Point mutations in a minibinder against an anti-sigma factor antagonist

The starting design is a helical minibinder of 64 residues: MNKKEVIEKILAYFLKYIIKYRGSMSYEEMKEIFRRKFKEMYGEDISEEELEEFVAPIYNFANN

Its target is an anti-sigma factor antagonist: MTMLPPAHLRLTTVDTEDTVRIELDGELDYETADSLLTAVTDLLAARPRLHNLHLHCAGLDNVDSMGLSVLLMIRRRTDQAGVRLHLDDRTTTLERLLTITGSLEYLTTSPTGTANSSPGTGEDPRTSGEAMTARPTGPDSTT

Predicted structure:
């Protein structure tokens, strides 16, 4: 018997060799956001050859500020793993939230696949020199 | 006021203001502001681990 059903979010995962799809049904808020983040984190750790992660958003009825923060967390983690993030079938309500907060472009136009490992040819390696942001959270996760 | 409500209010504040001004605030300054608001509203210090989890994604978004 589950004790905390005040906010319901159902996750349905469909695996293929290079792509994972997670169908989201319900609400993304403080109570449910952690289960989405955990599911994504586990998938990325288990699938080092993953290329695409699709979040199917047609069933998302409500996303608050905590839910948006978790989407930003997911965007950062997929980018670190070299995985392209897709937010499929976004509802009108979700589109409006992302537009008002200015996050739509950041979450839907992922700069995936362009590894600036070519020194001297890279455009602006800003992400490699400044802000190191949370670098201590995994400095040697190179394996 | 409970922990969830405090965190949500602080996140809403950052997402509204940081996006509008676009990266005029350093990472250390963001952490300090979040830490102070959390202590004022909740009454206890937020752990460094939680602080970084909430602040880093917002900072990265604001600077990209």
């Amino acid at each position: 018997m589950t004790m905390l059903p005040p906010a319901h979010l159902r996750l349905t995962t469909v695996d293929t060799e290079d792509t994972v799809r997670i169908e989201l049904d319900g609400e993304l808020d403080y109570e449910t956001a952690d289960s989405l983040l955990t599911a994504v984190t586990d998938l990325l750790a288990a699938r080092p050859r993953l290329h695409n992660l699709h979040l199917h958003c047609a069933g998302l009825d409500n996303v608050d500020s905590m839910g948006l923060s978790v989407l930003l967390m997911i965007r950062r983690r997929t980018d670190q793993a070299g995985v392209r993030l897709h937010l499929d079938d976004r509802t009108t309500t979700l589109e409006r939230l992302l537009t008002i907060t200015g996050s739509l472009e950041y979450l839907t136009t992922s700069p995936t696949g362009t590894a600036n490992s070519s020194p001297g040819t890279g455009e602006d390696p800003r992400t490699s020199g400044e802000a190191m942001t949370a670098r201590p959270t995994g400095p040697d996760s190179t394996t | 006021m409970n922990k969830k409500e405090v965190i949500e209010k602080i996140l809403a504040y950052f997402l509204k203001y940081i996006i509008k001004y676009r990266g005029s605030m350093s990472y250390e300054e963001m952490k300090e502001i979040f830490r102070r608001k959390f202590k004022e509203m909740y009454g206890e210090d937020i752990s460094e681990e939680e602080l970084e989890e909430f602040v880093a994604p917002i900072y990265n978004f604001a600077n990209n």

The binder rests on the target through two helices. On helix 1, Lys4 and Ile7 lie against target Tyr30, and Lys4 forms a salt bridge with target Glu31. Glu8 sits near target Asp64, Leu11 and Leu15 cover the target helix from Ser65 to Ser69, and Ile19 reaches target Thr101. On helix 3, Phe54 and Pro57 cover target Met66, Leu72 and Met73, Asn60 meets target Arg76, and Phe61 lies among target Leu72, Gly102, Ser103 and Tyr106. All structures and binding effects here are computed, not measured, and may be mistaken.

Lysine in place of Glu8 is predicted to be affinity-neutral. On helix 1, the like-charge pairing with target Asp64 becomes a salt bridge, and the lysine backbone hydrogen-bonds to target Ser65. These contacts look favorable and do not explain the lack of a gain. The starting design remains the current lead.

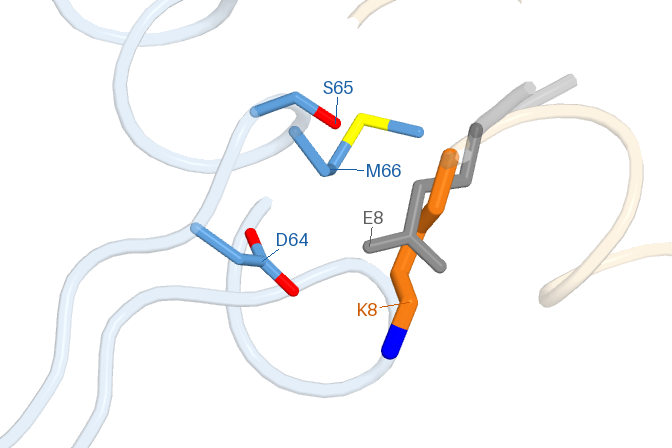
Lysine (orange) in place of Glu8 (gray), with target Asp64, Ser65 and Met66 in blue. Dashes in these pictures mark polar contacts in a single prediction; the text counts only contacts that most of the models share.

With aspartate in place of Asn60, the interface is predicted to become much stronger. The asparagine on helix 3 only rests against target Arg76, whereas aspartate forms a salt bridge with it. The two side chains are nearly the same size, so charge is the likely cause. This variant becomes the current lead.

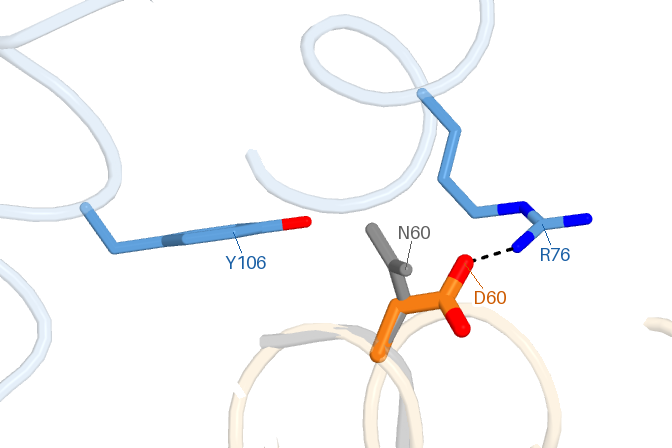
Aspartate in place of Asn60, with target Arg76 and Tyr106.

Tryptophan in place of Asp60 is expected to make the binder much less potent at binding than the current lead. The indole lies against target Arg76 and Tyr106, but the salt bridge is gone, and the added surface apparently cannot make up for it. Asp60 stays.

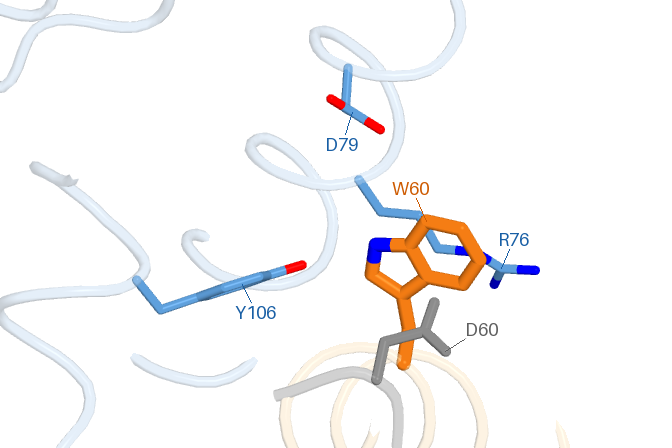
Tryptophan in place of Asp60, with target Arg76, Asp79 and Tyr106.

In terms of predicted binding, glutamate in place of Pro57 is a large step backward from the current lead. The proline on helix 3 touches target Leu72, Met73 and Arg76. The variant cannot be placed reliably on the target, so its contacts are unknown, although a charge would plausibly be costly against this mostly nonpolar patch.

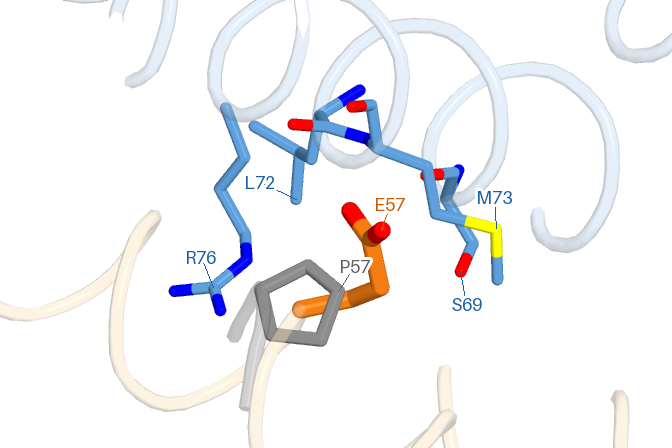
Glutamate in place of Pro57, overlaid on the earlier pose, with target Ser69, Leu72, Met73 and Arg76.

With tyrosine in place of Phe61, computed binding comes out far weaker than for the current lead. The phenyl ring on helix 3 fits among target Leu72, Gly102, Ser103 and Tyr106. The site may have no room for an added hydroxyl, but the variant's position on the target is too uncertain to show this.

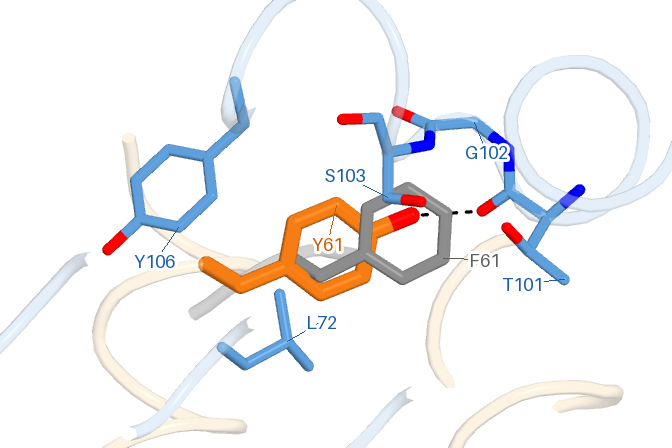
Tyrosine in place of Phe61, with target Leu72, Gly102, Ser103 and Tyr106.

Leucine in place of Ile58 is predicted to be affinity-enhancing. The isoleucine has no consistent contact with the target, and leucine only grazes target Leu72, so the contacts explain little. Leucine suits helices better than the beta-branched isoleucine and may steady helix 3. Leu58 joins Asp60 in the current lead.

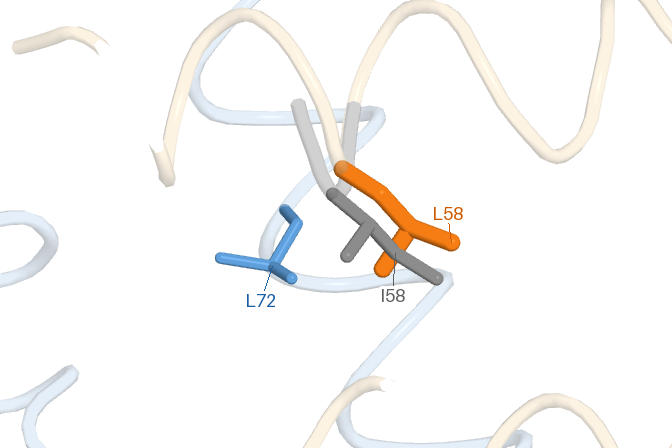
Leucine in place of Ile58, with target Leu72.

With leucine in place of Glu8, the modelled interface becomes much weaker. The mutation removes the like charge beside target Asp64, adds contact with target Tyr30 and Met66, and gives a backbone hydrogen bond to target Ser65. None of this accounts for the loss. Since lysine is tolerated, the position may prefer a long, polar side chain of either charge.

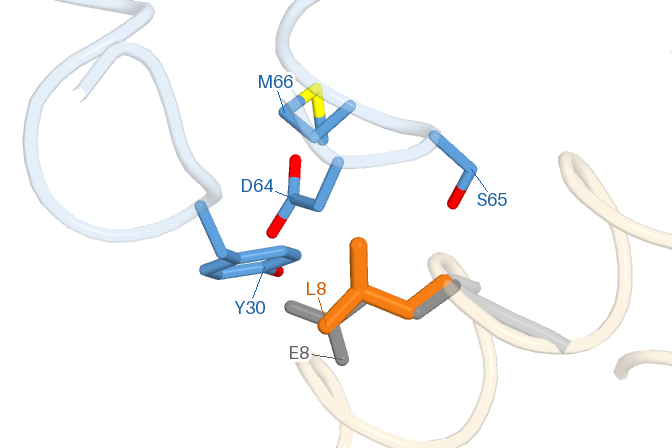
Leucine in place of Glu8, with target Tyr30, Asp64, Ser65 and Met66.

Valine in place of Lys4 is expected to leave the binder far less able to bind than the current lead. Valine still touches target Tyr30 but cannot form the salt bridge to target Glu31, and binder Ile7 shifts from target Tyr30 to Met66. The lost charge, the shorter reach and valine's poor fit to a helix may all contribute.

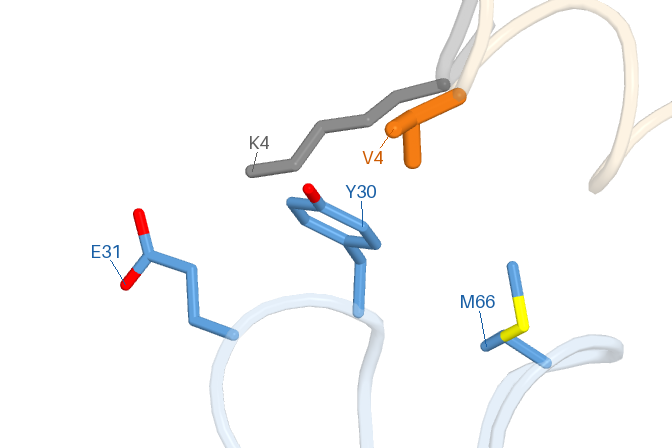
Valine in place of Lys4, with target Tyr30, Glu31 and Met66.

For predicted binding, phenylalanine in place of Asp60 is a step back from the current lead. The ring keeps contact with target Arg76 but offers it no opposite charge. As with tryptophan, the missing salt bridge is the likely cost.

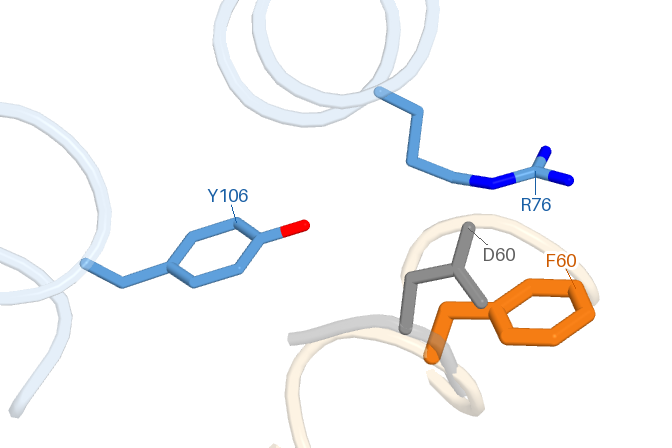
Phenylalanine in place of Asp60, with target Arg76 and Tyr106.

With tryptophan in place of Phe61, modelled binding comes out much weaker than for the current lead. The indole keeps all of the phenylalanine's partners and adds target Thr101, which binder Ile19 also touches in this variant. The contacts alone do not explain the loss. Together with the tyrosine result, it suggests a site sized for a plain phenyl ring.

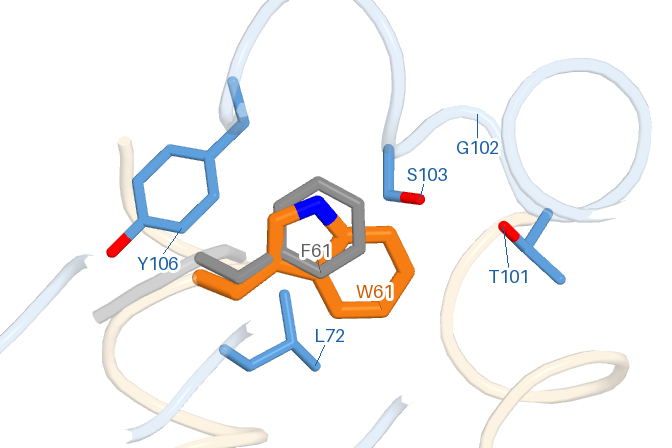
Tryptophan in place of Phe61, with target Leu72, Thr101, Gly102, Ser103 and Tyr106.

Tryptophan in place of Lys20 is predicted to reduce affinity sharply. The lysine on helix 1 just brushes target Ile100, and tryptophan finds no lasting contact. So small a change at the interface does not explain the result, though exposing a large nonpolar ring to solvent may be unfavorable for the binder itself.

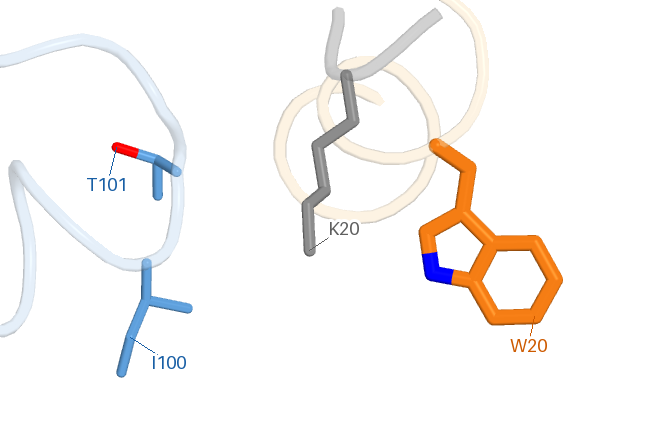
Tryptophan in place of Lys20, with target Ile100 and Thr101.

With tryptophan in place of Glu5, the interface is expected to become stronger. The glutamate on helix 1 has no regular partner on the target, whereas the indole lies against Tyr30 in a target loop. Its neighbors adjust: Ile7 moves from target Tyr30 to Met66, Glu8 settles against target Ser65 and hydrogen-bonds to its backbone, and Lys4 loses its salt bridge to target Glu31. The aromatic contact and the new arrangement appear to outweigh that loss. The current lead now carries Trp5, Leu58 and Asp60.

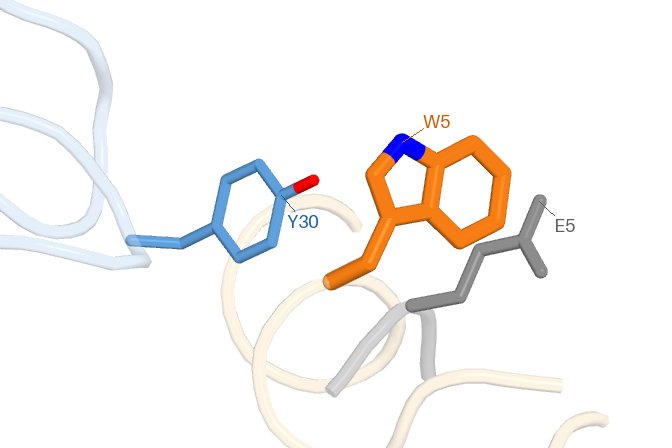
Tryptophan in place of Glu5, with target Tyr30.

Valine in place of Pro57 is predicted to make the binder far less potent at binding than the current lead. Valine keeps target Leu72 and Met73 but loses Arg76. Other close contacts also lapse: Leu11 with target Ser69, Asp60 with target Arg76, and Phe61 with target Tyr106. Proline may give helix 3 a local shape that seats its neighbors, which would also fit the glutamate result.

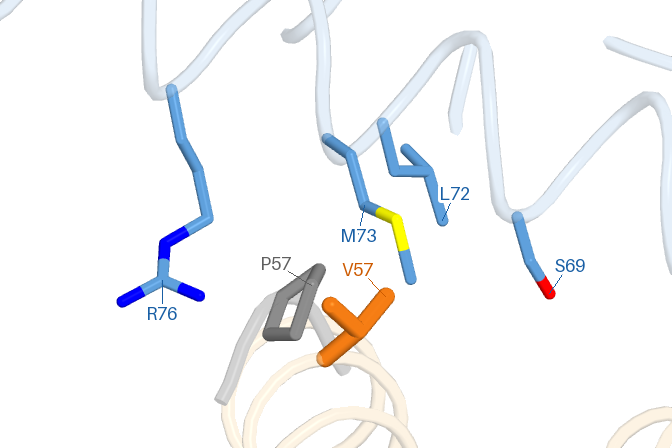
Valine in place of Pro57, with target Ser69, Leu72, Met73 and Arg76.

In terms of computed binding, alanine in place of Glu8 is a large step backward. In the current lead, Glu8 lies against target Tyr30, Asp64, Ser65 and Met66 and hydrogen-bonds to the Ser65 backbone. Alanine has only the Tyr30 contact and a hydrogen bond from its own backbone to Ser65. This again suggests a need for both length and a polar tip.

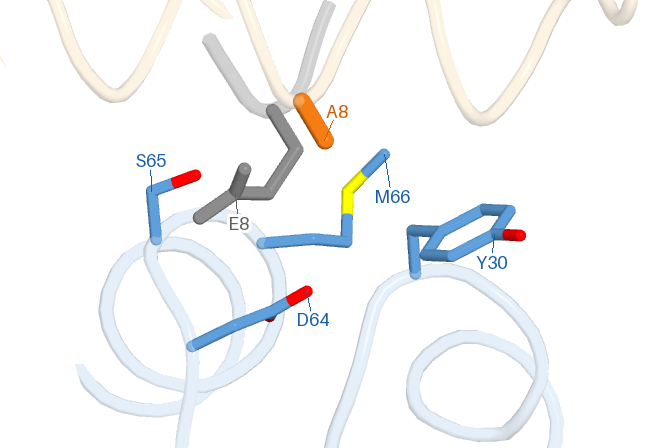
Alanine in place of Glu8, with target Tyr30, Asp64, Ser65 and Met66.

With glutamine in place of Asp60, predicted binding comes out weaker than for the current lead. Glutamine stays against target Arg76 and hydrogen-bonds to it and to target Tyr106, while binder Ile19 gains contact with target Ile100 and Thr101. Neutral hydrogen bonds seem to be worth less here than the salt bridge they replace.

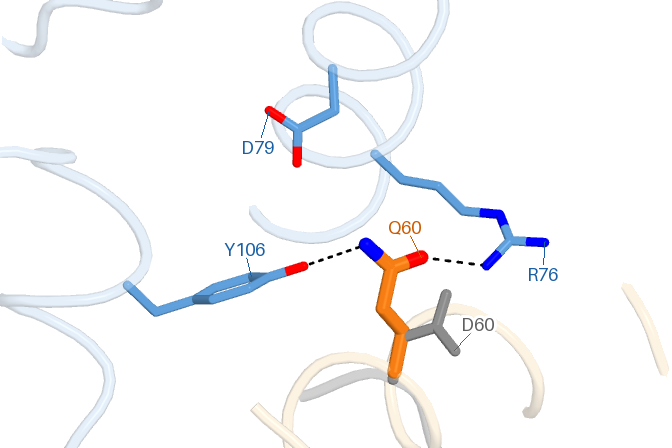
Glutamine in place of Asp60, with target Arg76, Asp79 and Tyr106.

Phenylalanine in place of binder Asn64 is predicted to leave affinity about the same. This last residue of the chain already touches target Tyr106, and the ring adds target Glu105. A chain end may be too mobile to gain much from extra contact. The current lead keeps Asn64.

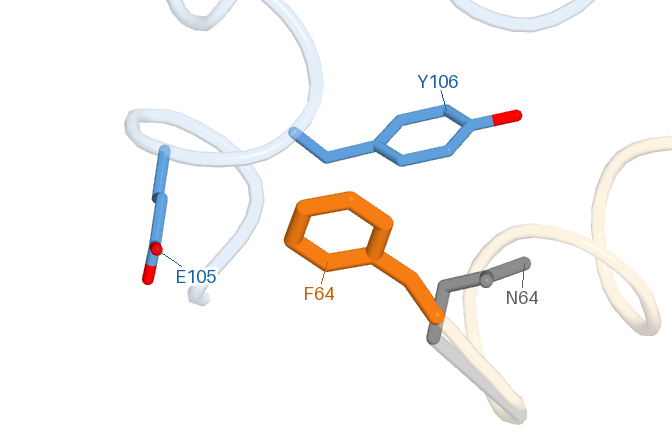
Phenylalanine in place of Asn64, with target Glu105 and Tyr106.

With valine in place of Leu11, the computed interface becomes much weaker. Leucine reaches from helix 1 across target Ser65, Met66 and Ser69. Valine touches only Ser65, and binder Glu8 loses its hydrogen bond to that residue's backbone. The shorter side chain probably leaves a gap against the target helix.

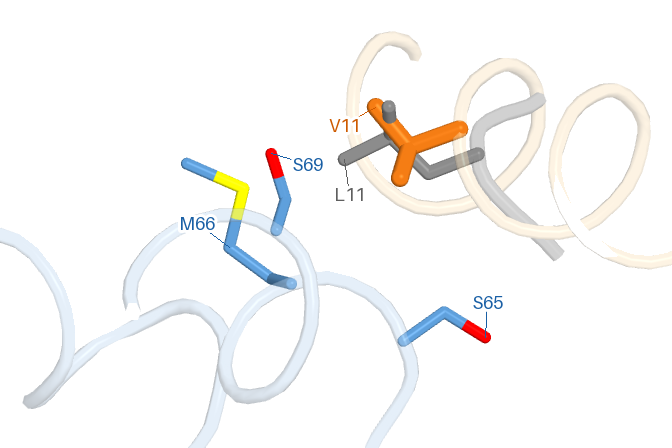
Valine in place of Leu11, with target Ser65, Met66 and Ser69.

Methionine in place of Ile7 is expected to make the binder hold the target less tightly than the current lead does. Isoleucine rests on target Met66, whereas methionine turns to target Tyr30. Binder Trp5 loses Tyr30, and binder Glu8 loses both Tyr30 and Met66. Lys4 regains its salt bridge to target Glu31 and Glu8 gains a hydrogen bond to target Ser65, but these apparently do not offset the disturbed packing.

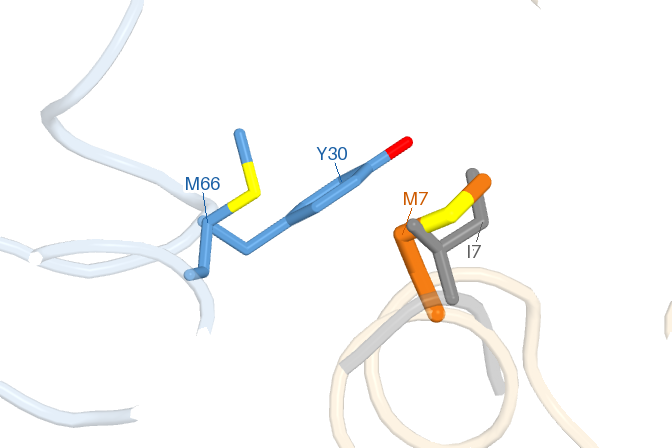
Methionine in place of Ile7, with target Tyr30 and Met66.

For predicted binding, phenylalanine in place of Leu15 is neither a gain nor a loss. The leucine on helix 1 touches target Leu68, and the ring also reaches target Ser65, Leu72 and Thr101. The site seems to accept a larger nonpolar group without rewarding it, and Leu15 stays.

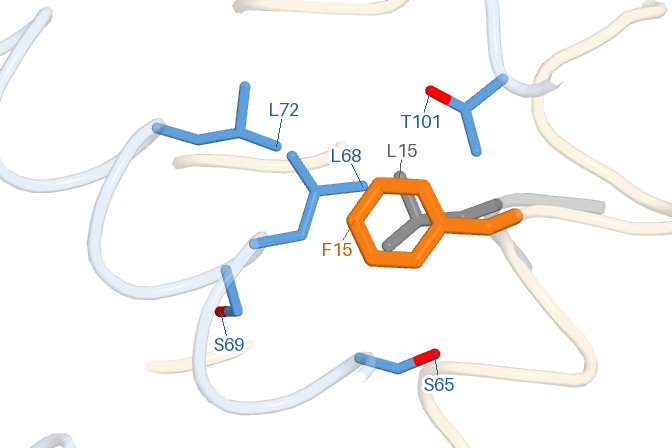
Phenylalanine in place of Leu15, with target Ser65, Leu68, Leu72 and Thr101.

The best design overall carries Trp5, Leu58 and Asp60. Its interface is modelled with confidence, and it is predicted to bind far better than the starting design. Its sequence is: MNKKWVIEKILAYFLKYIIKYRGSMSYEEMKEIFRRKFKEMYGEDISEEELEEFVAPLYDFANN

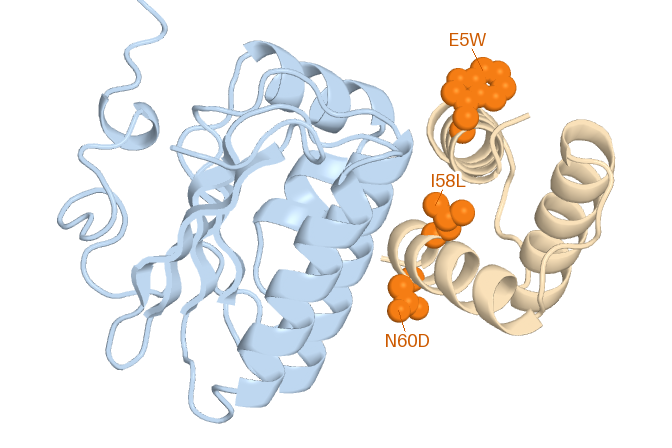
The final complex, with the target in pale blue, the binder in pale orange, and Trp5, Leu58 and Asp60 as orange spheres.

For this target, the predictions favor a nonpolar center with specific partners at either end. Binder Ile7, Leu11, Leu15, Phe54 and Pro57 cover the target helix from Ser65 to Met73. Isoleucine is preferred to methionine at position 7, leucine to valine at 11, and proline to valine or glutamate at 57. Position 15 takes leucine or phenylalanine, and Phe54 is untested. At one end, the predictions favor aspartate at 60 to pair with target Arg76, an unmodified phenyl ring at 61, and leucine at 58 on the fringe of the interface. At the other, they favor tryptophan at 5 against target Tyr30, lysine at 4, and a long, charged side chain at 8.

The changes to avoid, on these predictions, are neutral residues at 60, larger rings at 61, leucine or alanine at 8, valine at 4 and tryptophan at 20. Extra contact alone is a poor guide here, and matching the size and charge that each site prefers appears to matter more.